# Single-residue changes in a minibinder against an Allokutzneria peptidase inhibitor

The target was a peptidase inhibitor family I36 protein from Allokutzneria, or possibly one domain of it.

Target sequence: MRKALATGLALAFVTSGIVTGGAHAGEVTIAGYETCPAGKVCVYERWHGTGPRWEVPGCGWWELPSWIRNEVSSVRTHGNAMRLLDLADGTIVGNVRAHTSTNLASWEDDRADKVYVEC

Starting binder sequence: QTVIARDVSRYIQELLKERGRLSTETFERAFEKVVAADRERRRAAGEDPDEAFADDAEFAVEDIERGVREALQ

Co-folded model of the target and the binder:
């Protein structure tokens, strides 16, 4: 059985084309970080601004929703910087300047449970 | 004396625990004040305040302790 299966079926990603409330194949990295609305801060479950996305609601402190907690792999900022924290062990696992699109480093990946957006 | 950026939140938690005051609210307030104090110090020294976003950025223990005290007032 080929691994490309999912992607292959995603081939048409038909399921995506018809039903997708979610991402299309357009999540092909090109639409990655651009899915974060201007002026907002977003965190993504996969690298390069792909996968499920959570838009941080505003300034200040926010706990990540359970579906992306400990799953963040990439981030996008606009005019506001953000820090990502793993409160279980007291570590800042991401220090993200404004106007940045980046993957988290391997030691930062999949750890954050809370963010602080600086305004 | 300094604390590297990735350990700042742990250091704040430890200071608050030592005073019997650690809570979500006090931690969040202290963290905000520490970050603000660090930016103020860097700016006053003619540095780029955003250097605090480097992985190995150092925070002055004095700024952390002051931020914790202010958060508890």
């Amino acid at each position: 059985m080929r691994k490309a299966l999912a992607t292959g079926l995603a081939l048409a990603f038909v399921t995506s084309g018809i039903v997708t409330g979610g991402a299309h194949a357009g999540e092909v990295t090109i639409a990655g970080y651009e899915t974060c609305p201007a002026g907002k801060v977003c965190v993504y479950e996969r690298w390069h601004g792909t996968g499920p996305r959570w838009e941080v609601p505003g300034c200040g402190w926010w706990e990540l929703p359970s579906w992306i907690r400990n799953e963040v792999s990439s981030v996008r900022t606009h005019g506001n910087a953000m820090r990502l924290l793993d409160l279980a062990d007291g570590t800042i696992v991401g220090n993200v300047r404004a106007h940045t699109s980046t993957n988290l480093a391997s030691w930062e990946d999949d750890r954050a449970d809370k963010v602080y957006v600086e305004c | 004396q300094t604390v590297i950026a990735r350990d700042v939140s742990r250091y704040i938690q430890e200071l608050l625990k030592e005073r019997g005051r650690l809570s979500t609210e006090t931690f969040e307030r202290a963290f905000e004040k520490v970050v603000a104090a660090d930016r103020e110090r860097r700016r006053a020294a003619g540095e780029d305040p955003d250097e605090a976003f480097a992985d190995d950025a150092e925070f002055a223990v004095e700024d952390i302790e002051r931020g914790v005290r202010e958060a508890l007032q």

Every effect reported here was computed from a predicted structure, and neither structures nor outcomes were measured.

## 1. R10E

In the R10E candidate, predicted binding was weaker than in the parent (the best design so far, here the starting binder). Arg10, in the binder's first helix, had rested against target Gly90, shared a backbone hydrogen bond with it, and hydrogen-bonded to Thr91. The glutamate candidate gave no reliable bound structure, so its contacts could not be read. A shorter, acidic side chain may have been a poor substitute near target Asp89.

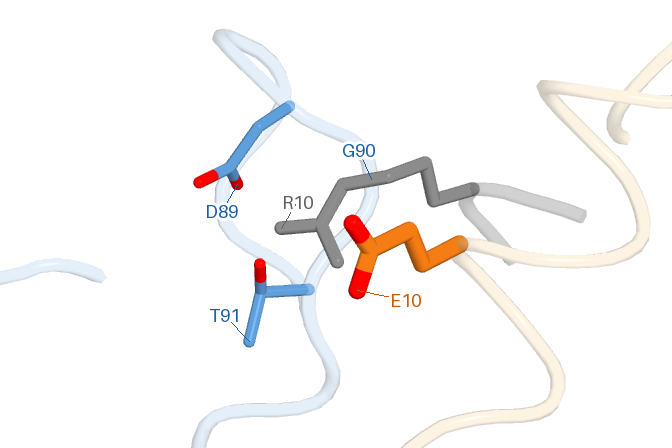
R10E with target Asp89, Gly90 and Thr91, showing the old side chain in gray, the new one in orange and target residues in blue. Throughout, dashed lines are the polar contacts of just the one model drawn; the text goes by what most predictions agree on, which may be fewer bonds.

## 2. E28Y

With E28Y present, the binder's predicted hold on the target loosened greatly. Glu28, in the second helix, had lain against target Trp61 and formed a salt bridge with Lys114. Tyrosine cannot supply that negative charge, and the candidate could not be placed on the target with certainty. The lost charge pair was a likely cause, although the ring's bulk may have contributed.

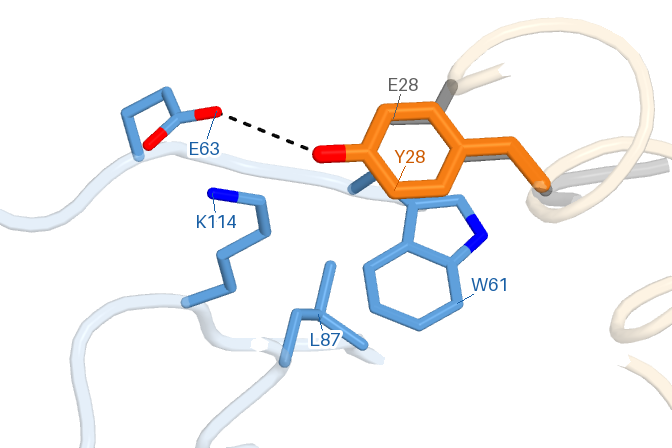
E28Y with target Trp61, Glu63, Leu87 and Lys114.

## 3. E32W

The binder with E32W was expected to bind far less avidly than the parent. Glu32, one helical turn beyond Glu28, had hydrogen-bonded to target Trp61 and leaned on Tyr116. No dependable complex emerged with tryptophan, which is much larger and cannot replace a carboxylate as a hydrogen-bond acceptor. Aromatic neighbors on the target evidently did not guarantee a place for another ring.

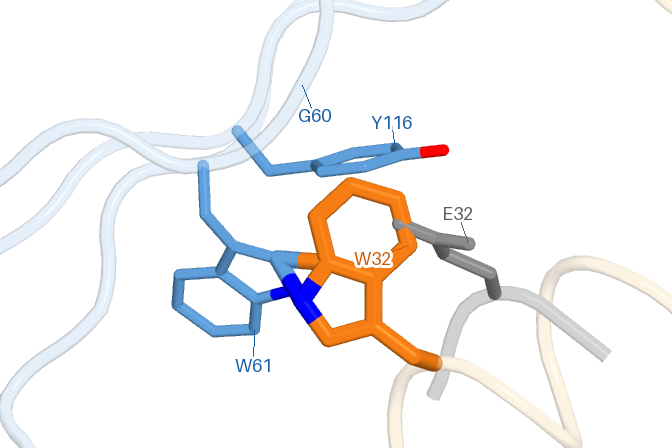
E32W with target Gly60, Trp61 and Tyr116.

## 4. F27M

When F27M was assessed, the candidate was predicted to bind less strongly than the parent. Phe27, in the binder's second helix, had covered a hydrophobic patch formed by target Trp61, Leu85 and Leu87. The binding mode with methionine was uncertain. Methionine is also nonpolar, but its flexible chain probably covered this patch less well than a flat, rigid ring.

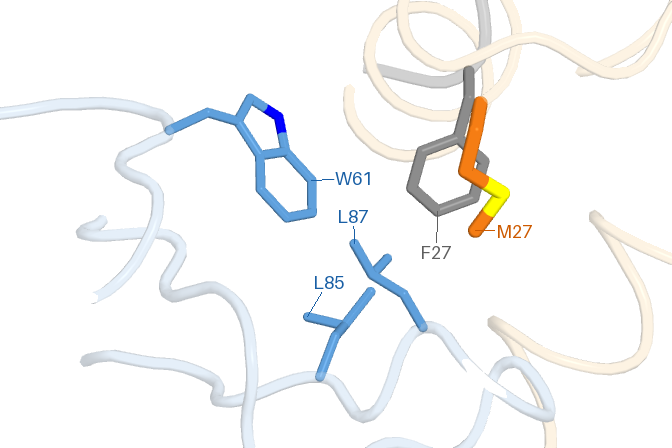
F27M with target Trp61, Leu85 and Leu87.

## 5. F31H

In models of the complex, the F31H candidate bound far less favorably than the parent. Binder Phe31, in the second helix, had nestled among target Trp61, Arg83, Leu85, Ile92 and Tyr116, all on strands. Histidine yielded no trustworthy arrangement of the two chains. Its smaller ring carries polar nitrogens, which would be costly to bury in such largely nonpolar surroundings.

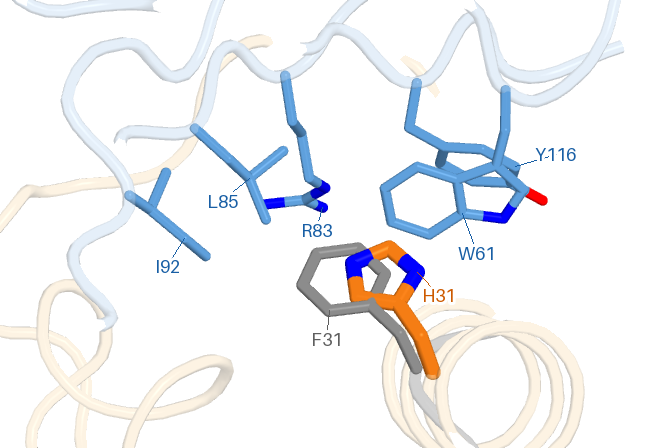
F31H, with the candidate laid onto the parent's pose, beside target Trp61, Arg83, Leu85, Ile92 and Tyr116.

## 6. F53L

For F53L, the prediction was a looser binder than the parent. Phe53, in the third helix, had occupied a separate site lined by target Ala81, Arg83, Asn95, Val96 and Arg97. The leucine candidate did not settle into a credible complex. Leucine kept the hydrophobic character but not the broad aromatic face, which may have been needed to fill the site and lie against the arginines.

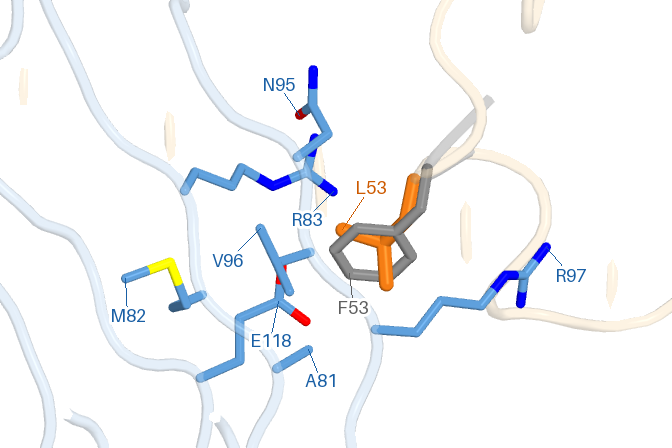
F53L with target Ala81, Arg83, Asn95, Val96 and Arg97.

## 7. E28F

In the E28F candidate, computed binding was much weaker than in the parent. Like tyrosine, phenylalanine removed the carboxylate that had paired with target Lys114, and its placement near Trp61 could not be established. The similar result for both rings suggested that the tyrosine hydroxyl had not been the problem, and that binder position 28 favored an acid over an aromatic group.

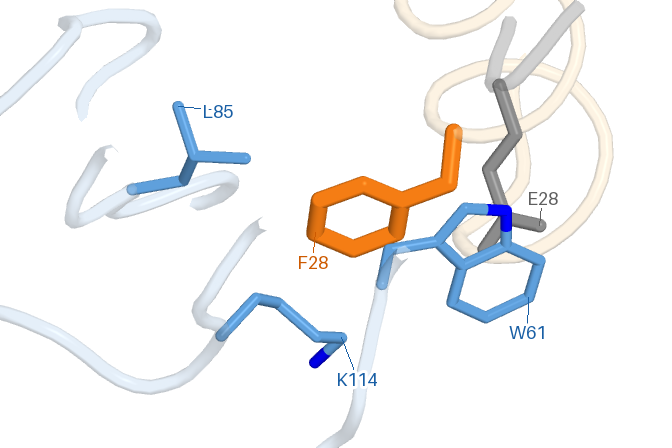
E28F with target Trp61, Leu85 and Lys114.

## 8. E32F

Once E32F was introduced, the modelled hold on the target slackened sharply. Phenylalanine could not reproduce the hydrogen bond from binder Glu32 to target Trp61, and again no reliable complex was obtained. A ring smaller than tryptophan thus brought no rescue. This pointed to the lost polar contact, though either ring might also have crowded target Tyr116.

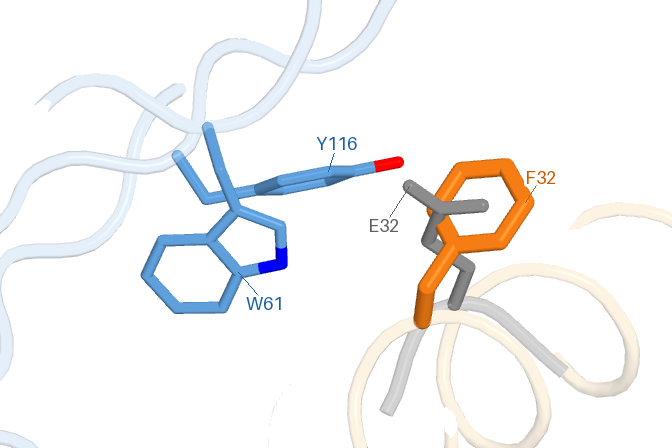
E32F with target Trp61 and Tyr116.

## 9. A5R

The binder with A5R was expected to bind about as avidly as the parent. Ala5, in the first helix, had only grazed target Ile92 and Asn95, whereas arginine lay against Asn95. Elsewhere, binder Val35 came into contact with target Arg83, but binder Arg39 also sat near that same positive residue. The added packing and the repulsion may have offset each other. The starting binder remained the parent.

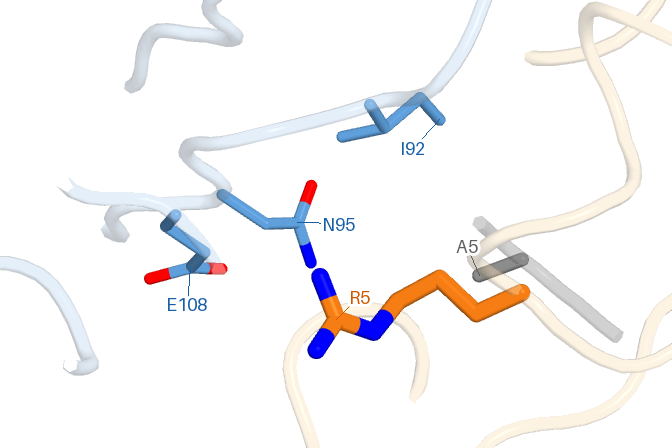
A5R with target Ile92, Asn95 and Glu108.

## 10. F31Y

On assessment of F31Y, predicted binding was far weaker than that of the parent. The change added only a hydroxyl to the binder ring that had sat among target Trp61, Arg83, Leu85, Ile92 and Tyr116, yet the bound structure became uncertain. Together with the histidine result, this suggested a closely fitted site with little tolerance for polar atoms on the ring.

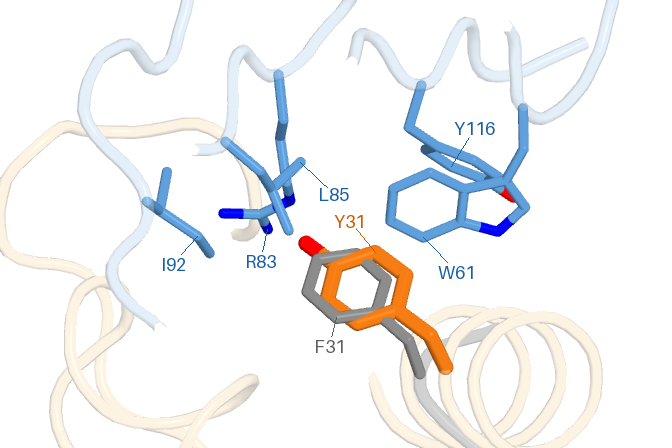
F31Y with target Trp61, Arg83, Leu85, Ile92 and Tyr116.

## 11. F53Y

In the modelled complex, the F53Y candidate bound much less favorably than the parent. Tyrosine retained the ring that the binder had set against target Ala81, Arg83 and the stretch from Asn95 to Arg97, but no convincing binding mode was found. The hydroxyl may have lacked room or a partner. Since the smaller leucine had also lost ground, though less, the site appeared to select for phenylalanine's shape.

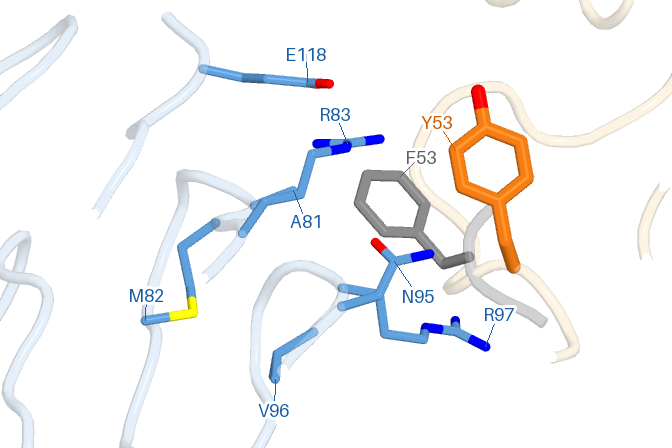
F53Y with target Ala81, Arg83, Asn95, Val96 and Arg97.

## 12. D55K

For D55K, the prediction was a tighter binder than the parent. Position 55 lay in a binder loop just after the third helix, and neither aspartate nor lysine touched the target consistently. The only new contact was elsewhere, where binder Glu28 now packed against target Lys114. Direct contacts therefore did not explain the gain, although swapping a negative charge for a positive one may have suited nearby target Glu108. This candidate became the parent.

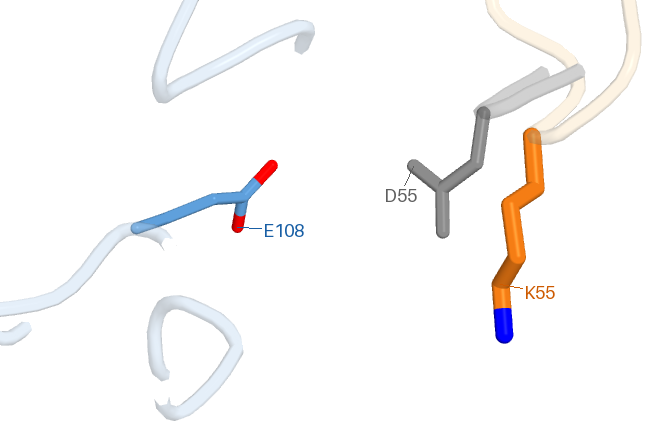
D55K with target Glu108.

## 13. Q13K

In the Q13K candidate, built on the D55K parent, predicted binding was far weaker. Gln13, in the binder's first helix, had made only glancing contact with target Gly90, and the lysine candidate could not be positioned reliably. So light a contact did not account for so large an effect. The change was discarded.

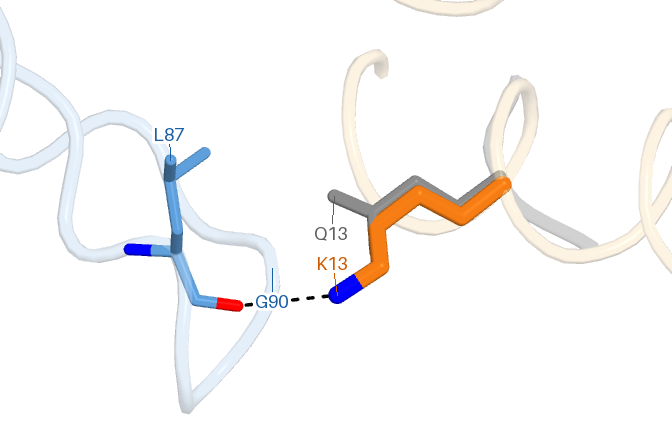
Q13K with target Leu87 and Gly90.

## 14. R10N

With R10N in place, the binder's computed hold on the target loosened greatly. In this parent, Arg10 had shared a backbone hydrogen bond with target Gly90. Asparagine kept that bond and also packed against Gly90, so the contacts did not explain the decline. Both replacements at this position were shorter than arginine and lacked its positive charge, suggesting that its reach or charge mattered near target Asp89 and Thr91.

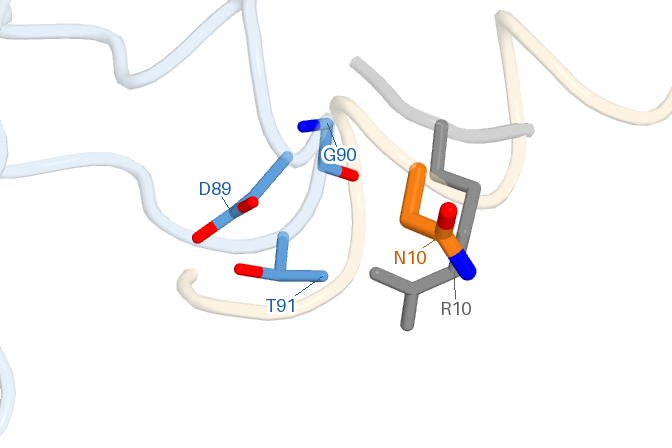
R10N with target Asp89, Gly90 and Thr91.

## 15. V35L

The binder with V35L was expected to bind far more avidly than the parent. Val35, one turn beyond Phe31 in the second helix, had just brushed target Arg83 and Glu118. Leucine reached farther and packed against Arg83 and Tyr116, while binder Phe31 made a contact with target Leu85 that this parent had lacked. The extra carbon probably filled space at the edge of the hydrophobic patch, and leucine also suits a helix better than the β-branched valine. V35L was carried forward with D55K.

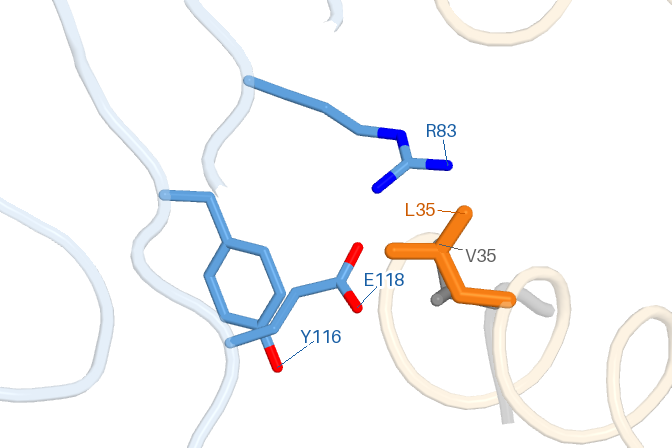
V35L with target Arg83, Tyr116 and Glu118.

## 16. A52I

When A52I was assessed, the candidate was predicted to bind far less strongly than the new parent. Ala52, in the binder's third helix, had made a backbone hydrogen bond to target Asn95. Isoleucine preserved it and added packing against Arg83, so no lost contact accounted for the result. A bulky, β-branched residue may have strained the helix beside binder Phe53. The change was not kept.

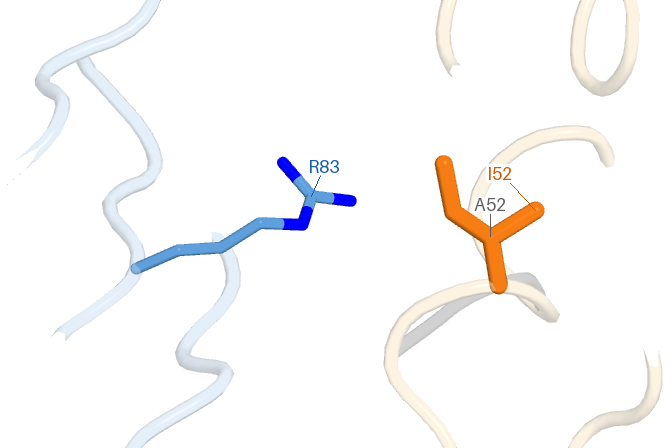
A52I with target Arg83.

## 17. A54L

In models of the complex, the A54L candidate bound far less favorably than the parent. Ala54, in the binder loop immediately after Phe53, had lightly touched target Asn95. Leucine found no lasting contact, and the backbone hydrogen bond from binder Ala52 to Asn95 disappeared. The larger side chain may have shifted this segment without offering anything in return, and the parent was unchanged.

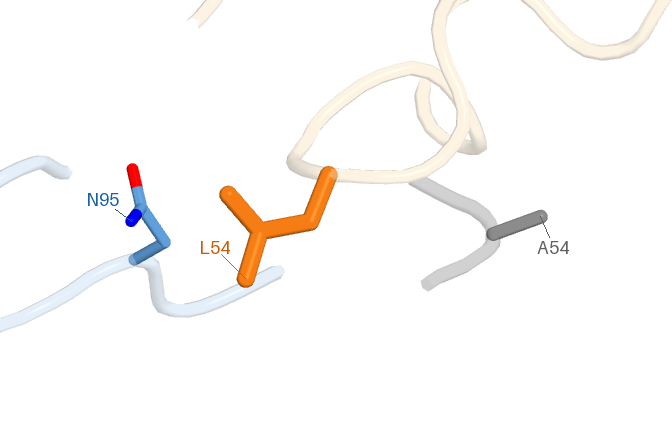
A54L, with the parent laid onto the candidate's pose, beside target Asn95.

## 18. E47L

For E47L, the prediction was tighter binding than in the parent. Position 47 lay in the binder loop between the second and third helices, and neither side chain had persistent contact with the target. Elsewhere, binder Arg39 gained a salt bridge with target Glu118, while the Ala52 hydrogen bond to Asn95 was lost. The benefit was presumably indirect, perhaps because removing a binder acid freed Arg39 to pair with the target. It also suggested that loss of the Ala52 bond alone had not explained the A54L result. E47L joined V35L and D55K in the parent.

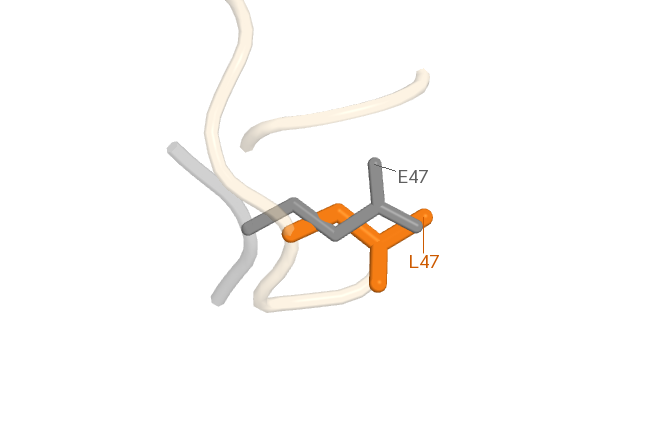
E47L, with no target residue close enough to be drawn.

## 19. A5G

In the A5G candidate, predicted binding was much weaker than in the parent. Binder Ala5 had skimmed target Ile92 and Asn95, and glycine retained only the faint contact with Ile92. That difference seemed too small to explain the result. Alanine and the tolerated arginine both favor helices, whereas glycine may have destabilized the first helix next to binder Arg6, which bonded to the backbone of target Ile92. The change was dropped.

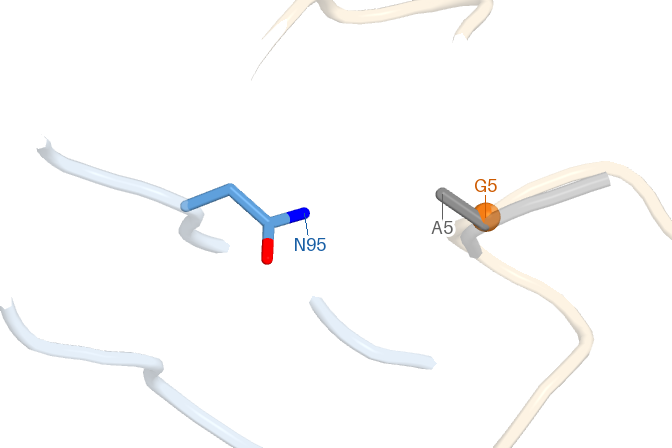
A5G with target Asn95.

## Resulting design

The best design combined V35L, E47L and D55K, and was predicted to bind far more strongly than the starting binder. Its interface was modelled with confidence. In this structure, binder Lys55 packed against target Glu108 and formed a salt bridge with it, a contact not seen consistently when D55K was first introduced.

Final binder sequence: QTVIARDVSRYIQELLKERGRLSTETFERAFEKVLAADRERRRAAGLDPDEAFAKDAEFAVEDIERGVREALQ

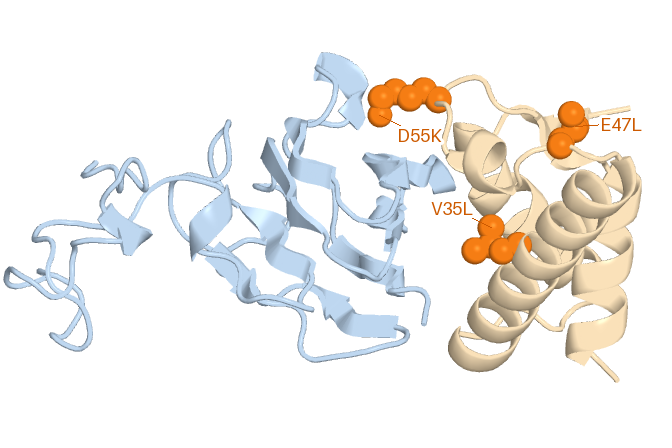
The whole final complex, with the target in pale blue, the binder in pale orange and the side chains that differ from the start as orange spheres.

## What the predictions favored

The predictions favored a hydrophobic core built on the binder's second helix. Phe27 covered target Trp61, Leu85 and Leu87, Phe31 sat in the adjoining site, and Leu35 extended the packing over Arg83 and Tyr116. Binder Phe53 provided a second anchor between target Ala81, Arg83 and residues 95 to 97. Phenylalanine was preferred over every alternative tried at positions 27, 31 and 53, while position 35 gained greatly from leucine's longer reach.

Around that core, the models favored complementary polar groups. Binder Glu28 paired with target Lys114, Glu32 with Trp61, Arg39 with Glu118, and Lys55 with Glu108. Arginine was preferred at binder position 10, where it finally hydrogen-bonded to target Asp89, Gly90 and Thr91. Binder Arg6 bonded to the backbone of target Ile92 and rested on Trp107, and binder Asp50 made a backbone hydrogen bond with target Arg97, though neither position was varied. Leucine was favored over glutamate at binder position 47 despite making no steady contact.

The predictions argued against aromatic rings in place of binder Glu28 or Glu32, tyrosine or smaller substitutes at the anchors where they were tried, and bulky replacements for the alanines flanking Phe53. They also disfavored glycine at position 5 and lysine at position 13, so even residues that scarcely met the target could not be assumed free to change.